The target is Skp from an unclassified member of the Pelagibacteraceae, a chaperone for outer membrane proteins; the sequence shown may be one domain of it. The site is a long helical surface on which leucines, isoleucines and phenylalanines are interspersed with polar and charged side chains.

Target sequence: MKKNFLLLVILNFFLINNSFANNIVFIDLNYIINNSITGKNVINKLEDINNKNLNLLKKEQLLLNKERDDIEKTKNILSQEDLNKKILILNQKLQEFNNKQDLMSGEFKNLRQLEMKNLLDKINPIIEKYMLDNNIDLMLKKENIYISKKDFDVSKKLIELINKNISN

The starting design, an 83-residue minibinder: MNFKEFLKLFKQLLREFTEELEKFQEFLEEDPADDFLDRLMKNLEFQIFIFRLENLFLQFLLFFDMFKQSYNQEKKKEKDHDQ

Predicted structure:
């Protein structure tokens, strides 16, 4: 009687301890993107496009400023009719430039979203495999955590895996 | 252009300027970008804002030039009639 009871108590203790284990980690996704090879490639691509866009805007602004300067130099020589025509044409070009700015900004926003989606589509299978191989039940974003032990941050380990599996 | 038309256009430009400043204030009140890609987008938006403000100021100057020339033309007519 007493030996069987002790065995049941030990068996129940073993089962209880096994039933409550959870493994939670967190990542800093921004850190992973900025420090992985494939993340840096996306960043460099978008930076190059943004610089080209900024240079196109600067170039067009300089041309518009030059047209304004030409009007200023001739305003006292031109007739009222000729001055008004030049001003109306320049105002139309300024409105067209505003529309171009809106299109460019919208296109860059869309491109950034697409490139981020494509990057995460490459990274997420690697993260999922890491979670399976390490019995991780939940992975949290750093920005959603108030406080945690540093050992729960797996960002550097994931950077190593991403670099091995996506980039040669 | 007469003074009434000038004031209407001037009020419209001031409204546009105020709207752009309100958009810029909302932009500056957003949380600081920790993400490099978000910094790229904010840099583009900032430069667009600067161009829009510069161009609105240029439009003010152009409308002032139109108004001044209209006023000077009217004064020239008065002088010719007196002679």
């Amino acid at each position: 009687m007493k030996k069987n009871f002790l065995l049941l108590v030990i068996l129940n203790f073993f089962l209880i301890n096994n039933s409550f284990a959870n493994n939670i980690v967190f990542i800093d996704l921004n850190y992973i993107i900025n420090n992985s090879i494939t993340g840096k490639n996306v960043i460099n691509k978008l930076e190059d496009i943004n610089n080209k866009n900024l240079n196109l805007l600067k170039k067009e602004q300089l041309l518009l400023n030059k047209e304004r300067d030409d009007i200023e130099k001739t305003k006292n020589i031109l007739s009222q009719e000729d001055l008004n025509k030049k001003i109306l044409i320049l105002n139309q070009k300024l409105q067209e430039f505003n529309n171009k700015q809106d299109l460019m900004s919208g296109e860059f926003k869309n491109l950034r979203q697409l490139e981020m989606k494509n990057l995460l589509d490459k990274i997420n299978p690697i993260i999922e495999k890491y979670m399976l191989d390490n019995n991780i039940d939940l992975m949290l974003k750093k920005e959603n955590i108030y406080i945690s032990k540093k050992d729960f941050d797996v960002s550097k380990k994931l950077i190593e895996l991403i670099n091995k599996n996506i980039s040669n | 252009m007469n003074f009434k038309e000038f004031l209407k256009l001037f009020k419209q430009l001031l409204r546009e300027f105020t709207e752009e400043l309100e958009k810029f204030q909302e932009f500056l009140e957003e949380d600081p970008a920790d993400d490099f890609l978000d910094r790229l987008m904010k840099n583009l938006e900032f430069q667009i804002f600067i161009f829009r403000l510069e161009n609105l100021f240029l439009q003010f100057l152009l409308f002032f030039d139109m108004f001044k020339q209209s006023y000077n033309q009217e004064k020239k007519k008065e002088k010719d009639h007196d002679q």

The binder lays its second helix along the site, and the loop just before that helix reaches toward target I43 and R112. All structures and outcomes here are computed predictions, with no experimental check. Each round makes substitutions in the best binder so far, which we call the reference.

## Round 1: positions 34, 37 and 58

The modeled complex suggests that D34->L, L37->Y and L58->N leave binding about unchanged. In the binder's loop, L34 trades a backbone hydrogen bond to target N30 for contact with M116, while Y37 keeps target L46 and R112 but lets go of I43. On the helix, N58 rests against target R68 as the leucine did. The starting design remains the reference.

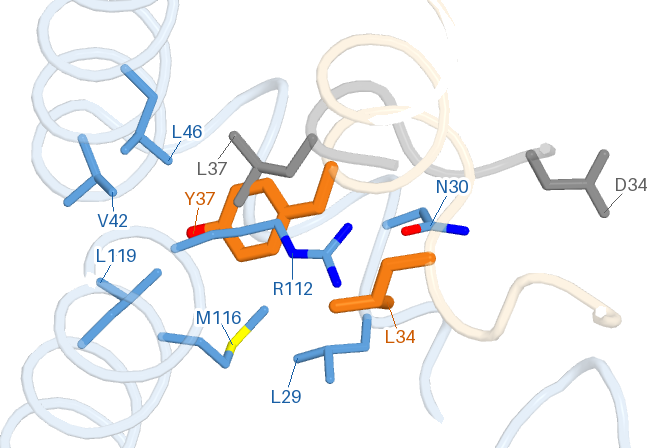
L37->Y and D34->L near target N30, L46, R112 and M116, with old side chains gray, new ones orange and target residues blue. Throughout, dashed lines are the polar contacts of just the one model drawn; the text counts only contacts that most of the models share.

## Round 2: positions 48, 52 and 65

The set I48->Q, R52->D and D65->S falls far below the reference in the prediction. No reliable pose emerges, so we have only the old contacts to go on. Binder I48 lay against target Q101, D65 paired with target R68 and K75, and R52 hydrogen-bonded to target N98 and Q101 while forming a salt bridge with D102. An aspartate at 52 would face D102 with like charge, a plausible source of trouble.

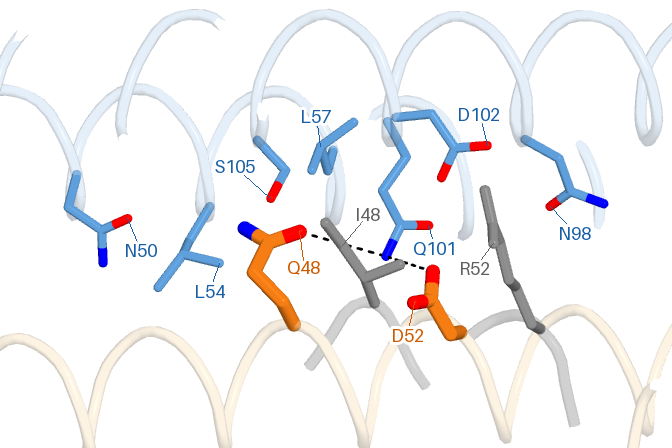
I48->Q and R52->D, shown with target N98, Q101 and D102.

## Round 3: positions 35, 36 and 41

Following D35->S, F36->K and M41->E, predicted binding is essentially unaltered. In the loop, S35 settles against target N30, and K36 keeps target I43 while swapping E47 for N34. Binder E41 loses target S105 but still lies along F108 and K109, and adds a salt bridge to R112. An acid seems acceptable beside these basic residues, though the set is not kept.

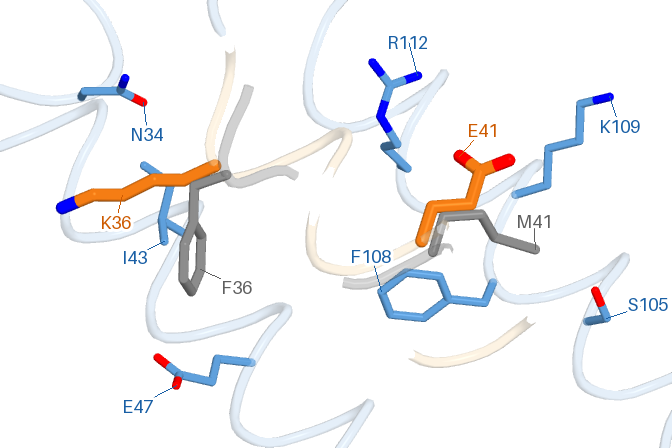
M41->E and F36->K beside target N34, I43, K109 and R112.

## Round 4: positions 48, 51 and 63

With I48->L, F51->M and F63->R, the binder is expected to bind much less tightly. Locally little looks amiss: L48 extends to target M104 and S105, M51 keeps target L57 and K58, and position 63 was hardly in contact. However, binder R52 loses its hydrogen bonds to target N98 and Q101, and binder E54 its bond to target N65. The cost may lie in disturbing these polar neighbors.

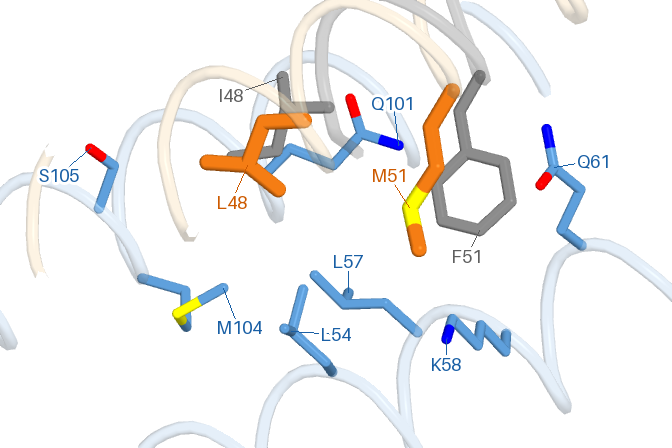
F51->M and I48->L among target L57, K58, Q61, Q101 and M104.

## Round 5: positions 52, 54 and 65

Modeling suggests that R52->Y, E54->A and D65->L loosen binding. Y52 merely leans on target N98, without the arginine's hydrogen bonds or salt bridge, and A54 cannot bond to target N65. L65 exchanges its pairing with target R68 and K75 for contact with I87. Polar contacts disappear at every substituted position, so no single change can be blamed.

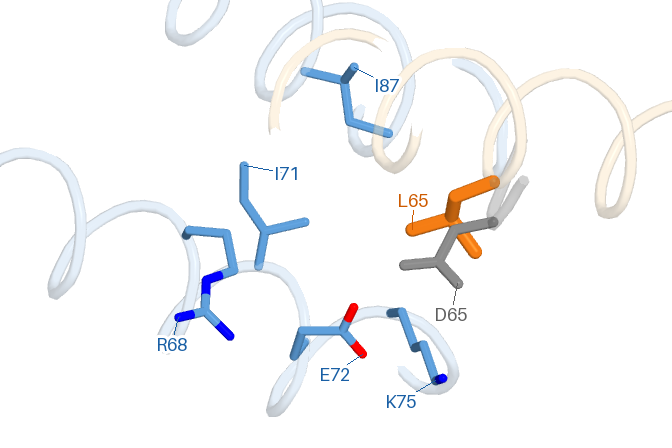
D65->L with target R68, E72, K75 and I87.

## Round 6: positions 40, 52 and 55

Against the reference, L40->M, R52->Y and N55->T are predicted to do far worse. M40 keeps the leucine's partners, target L46, E47 and F108. Y52 again gives up the arginine's polar contacts, T55 loses the asparagine's hydrogen bond to target Q61, and binder E54 parts from target N65. The damage probably lies in the polar middle of the helix.

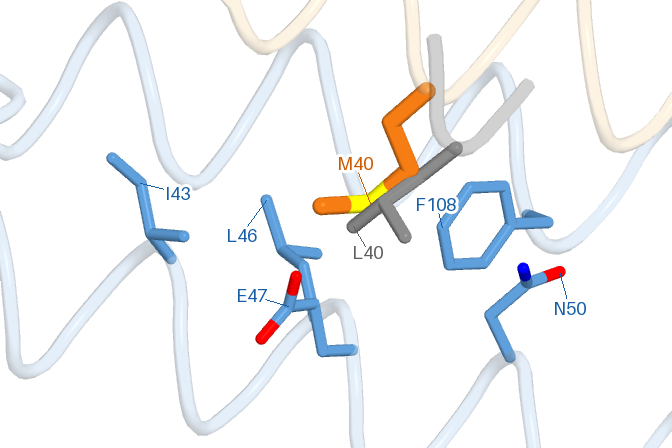
L40->M against target L46, E47 and F108.

## Round 7: positions 51, 61 and 66

After F51->N, L61->D and M66->A, computed binding stays about level. N51 leaves target L57, K58 and Q61 and touches F97 instead. Binder D61 finds no steady partner, and A66 only grazes target N84 and I87. Surprisingly, neither the ring at 51 nor the methionine at 66 appears essential. The reference stands.

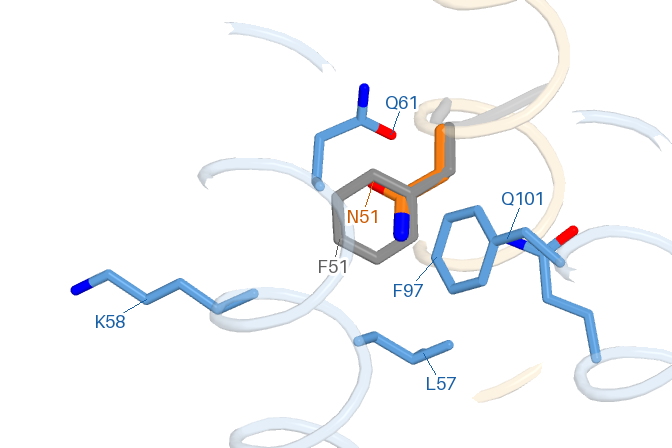
F51->N among target L57, K58, Q61 and F97.

## Round 8: positions 40, 41 and 51

With L40->I, M41->E and F51->N, we expect about equally tight binding. I40 retains the leucine's contacts and adds target N50, including a backbone hydrogen bond. E41 again pairs with target R112. N51 hydrogen-bonds to target Q101, while binder R52 loses its own bond there. Gains and losses may cancel, and nothing is carried forward.

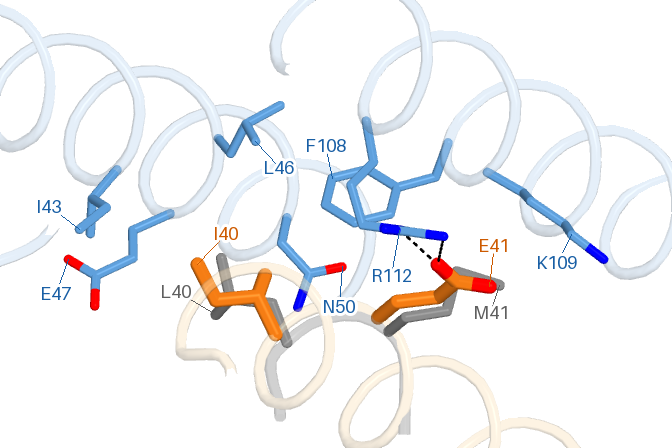
L40->I and M41->E near target L46, N50, F108 and R112.

## Round 9: positions 52, 54 and 55

The model suggests that R52->L, E54->Y and N55->T loosen binding severely. It cannot place the binder with confidence. The original side chains supplied hydrogen bonds to target Q61, N65, N98 and Q101 and the salt bridge to D102. Such directional contacts may fix the helix's position along the site, which greasier replacements would struggle to do.

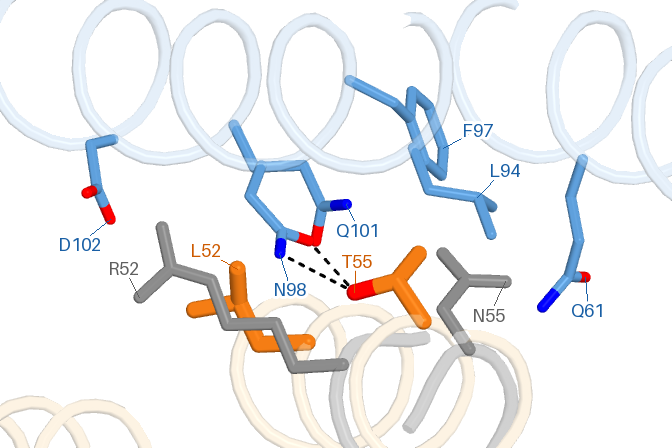
N55->T and R52->L, shown with target Q61, N98, Q101 and D102.

## Round 10: positions 44, 55 and 66

The combination L44->I, N55->S and M66->S lands far behind the reference in the prediction. I44 keeps target F108 but shifts from L54 to N50, and S66 scarcely reaches the target. The shorter S55 bonds to target N98 in place of Q61, and binder R52 loses its hold on the N98 backbone. Even a small polar residue may be a poor stand-in for asparagine, though the other changes could contribute.

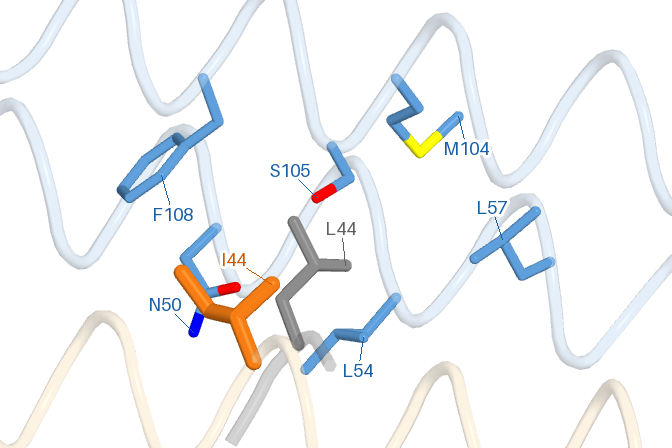
L44->I beside target N50, L54 and F108.

## Round 11: positions 37, 52 and 55

Following L37->A, R52->P and N55->H, predicted binding is greatly reduced. No dependable pose is found. Alanine shortens a loop side chain that touched target I43, L46 and R112, and histidine alters the partner of target Q61. Proline is the likeliest culprit, since it removes the arginine's contacts and tends to break a helix.

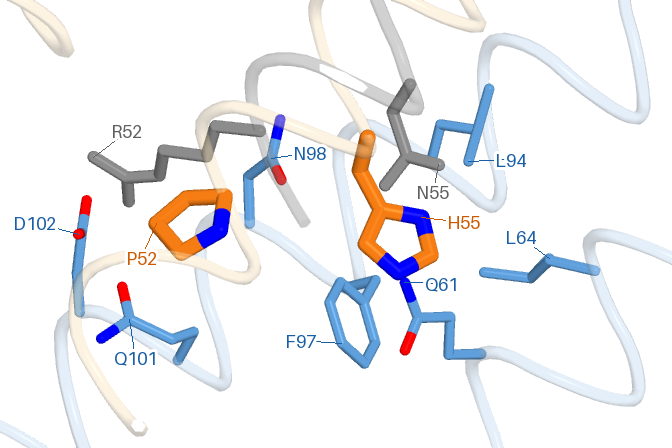
N55->H and R52->P, shown with target Q61, L94, N98 and D102.

## Round 12: positions 41, 54 and 62

With M41->F, E54->A and L62->F, the binder is expected to hold less tightly. F41 loses target S105, and A54 forfeits the bond to target N65. Binder L62 fitted among target R68, I87 and L90, whereas F62 touches only I87. The larger side chain contacts less, which suggests that a rigid ring fits this spot poorly.

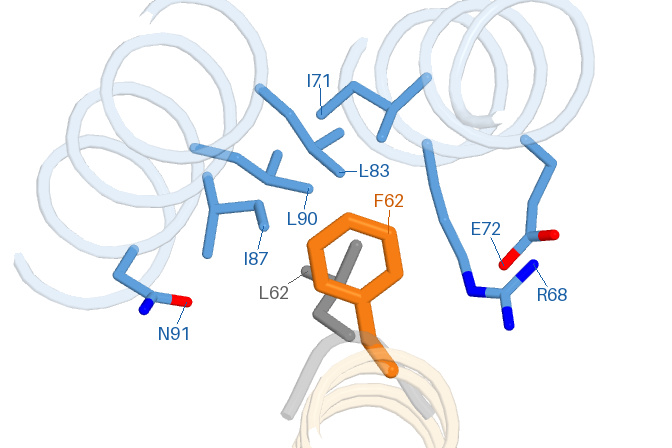
L62->F among target R68, I87 and L90.

## Round 13: positions 37, 40 and 58

The modeled complex suggests that L37->A, L40->I and L58->I tighten binding. A37 nearly withdraws from the target, but binder F36 now reaches target I33 and V42, and binder D34 pairs with target R112. The smaller residue may let the loop settle differently. I40 adds target N50, and I58 adds target L94 while keeping R68.

L37->A and L40->I each appeared earlier in sets that brought no gain, so the credit belongs to the combination. It becomes the new reference.

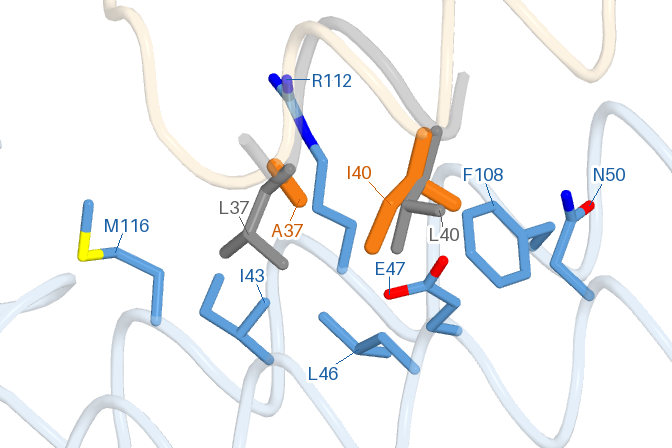
L40->I and L37->A near target I43, L46, N50 and F108.

## Round 14: positions 48, 54 and 66

Measured against this new reference in the model, I48->P, E54->T and M66->Q do far worse. P48 touches target L54 in place of Q101, T54 barely reaches target Q61 and N65, and Q66 gains a hydrogen bond to target N84. Further off, binder F36 loses target E115 and its backbone bond to R112. A proline distorting the helix could explain such distant effects.

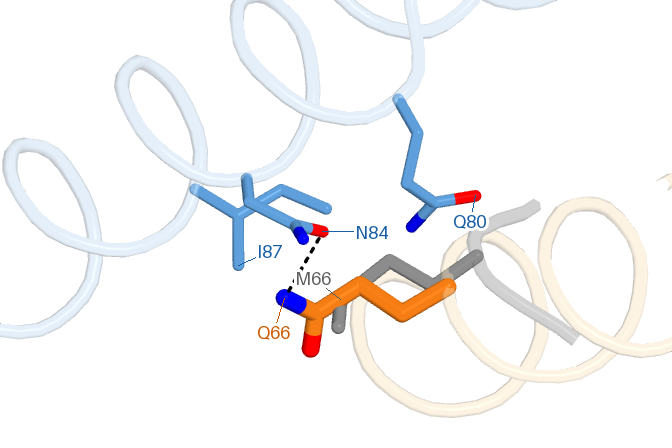
M66->Q beside target Q80, N84 and I87.

## Round 15: positions 44, 45 and 62

After L44->I, E45->R and L62->R, computed binding drops sharply. The pose is too uncertain to read. In the reference, binder L44 lies on target S105 and F108, E45 hydrogen-bonds to target S105, and L62 nestles among target I71, I87 and L90. Arginine at 62 would push a charge into that hydrophobic patch, close to target R68. L44->I has also featured in a large predicted loss before, so it remains suspect.

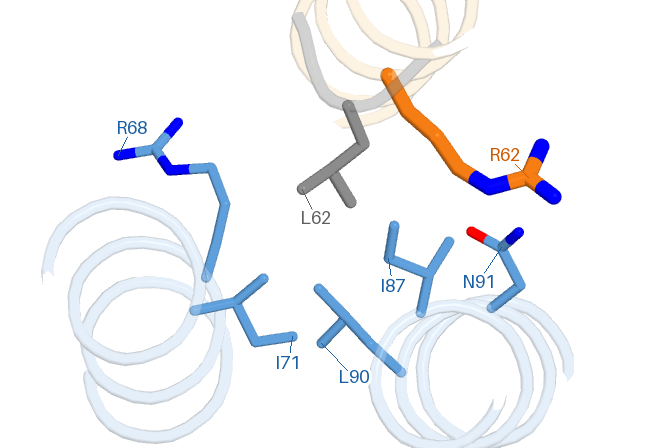
L62->R, shown with target R68, I71, I87 and L90.

## Round 16: positions 36, 54 and 69

With F36->K, E54->T and Q69->A, the binder is expected to bind about as tightly. K36 swaps the ring's broad contacts, including target I33, V42 and M116, for N34 and I43. T54 loses the bond to target N65, and A69 nearly leaves target Q80 and L83. Binder D65 regains a salt bridge to target R68, but the contacts do not fully explain why so much loss is tolerated. The reference is retained.

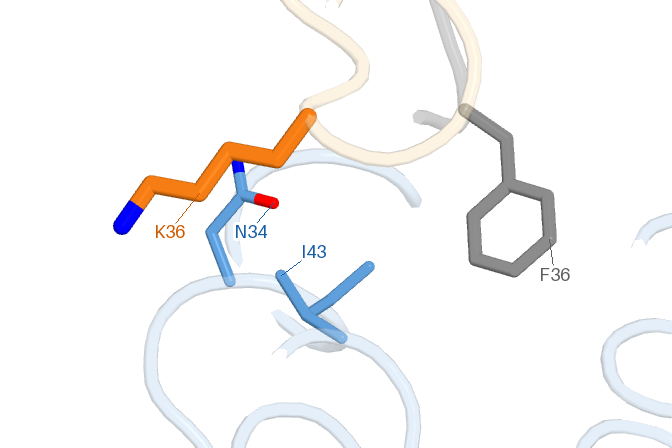
F36->K near target N34 and I43, with the old binder laid onto the new pose.

## Round 17: positions 47, 61 and 65

Modeling suggests that Q47->L, L61->D and D65->I strengthen binding. Binder L47 extends from target L54 to L57 and K58, and D61 forms a salt bridge with target R68. I65 gives up a salt bridge to target K75 but lies against K75 and L83, and no longer holds a negative charge near target E72.

In effect, the acid moves one turn along the helix. Earlier sets with D61 and no change at 65, or with leucine at 65 and no change at 61, gave no gain, so the changes may work together. This design becomes the reference.

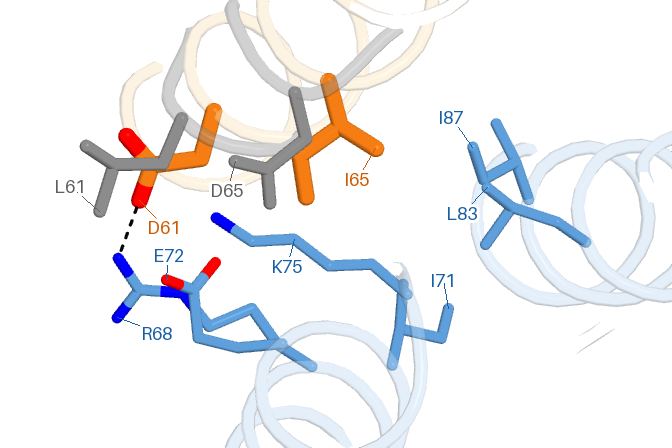
D65->I and L61->D with target R68, E72, K75 and L83.

## Round 18: positions 52, 66 and 69

The set R52->K, M66->Q and Q69->A roughly matches the reference in the prediction. K52 keeps the salt bridge to target D102, hydrogen-bonds to N98 and rests on Q101. Q66 bonds to target N84, while A69 only brushes target Q80 and L83. Lysine is the only replacement tried at 52 that retains the positive charge, and the only one without a predicted loss, so charge is probably what matters. The set is not kept.

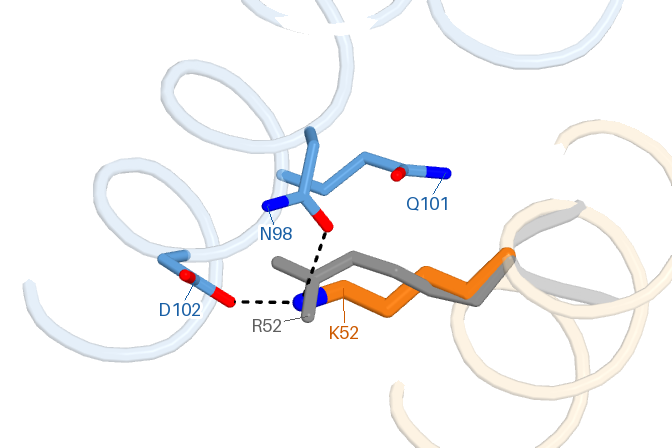
R52->K with target N98, Q101 and D102.

## What the target wants

The best design is that of round 17, carrying L37->A, L40->I, Q47->L, L58->I, L61->D and D65->I. It is predicted to bind better than the start, with a confidently modeled interface.

Final sequence: MNFKEFLKLFKQLLREFTEELEKFQEFLEEDPADDFADRIMKNLEFLIFIFRLENLFIQFDLFFIMFKQSYNQEKKKEKDHDQ

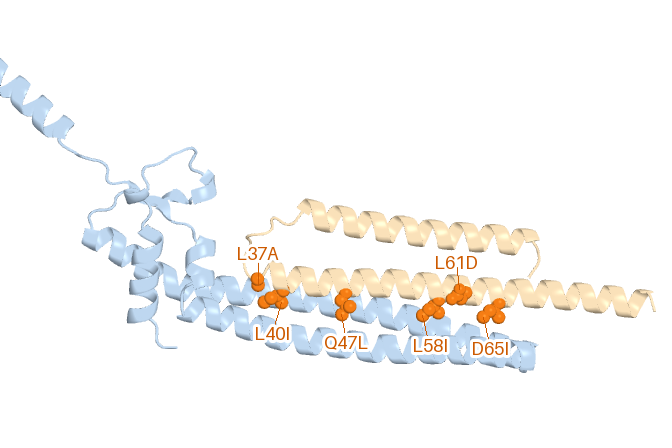
The whole final complex, with the target pale blue, the binder pale orange and side chains that differ from the start as orange spheres.

The predictions favor an intact helix with a polar center and hydrophobic contacts on either side. At the center, they favor arginine or lysine at binder 52, facing target N98, Q101 and D102, and asparagine at 55, bonding to target Q61. Toward the loop, they favor aliphatic side chains: binder I40 and L44 on target F108, L47 along target L54 and L57, and I48 on target Q101, with a small residue at 37. At the other end, they favor binder I58 against target L94, L62 among target I71, I87 and L90, and an acid at 61 facing target R68, together with I65 on target K75 and L83.

Binder positions 36, 41, 51, 54, 66 and 69 contact the target, yet each accepted a change in at least one set. The predictions argue against proline in the helix, loss of the positive charge at 52, and a ring or a charge at 62. Every set that altered 44, 48 or 55 also fared much worse. Since substitutions always came in groups, these preferences are inferences from recurring patterns.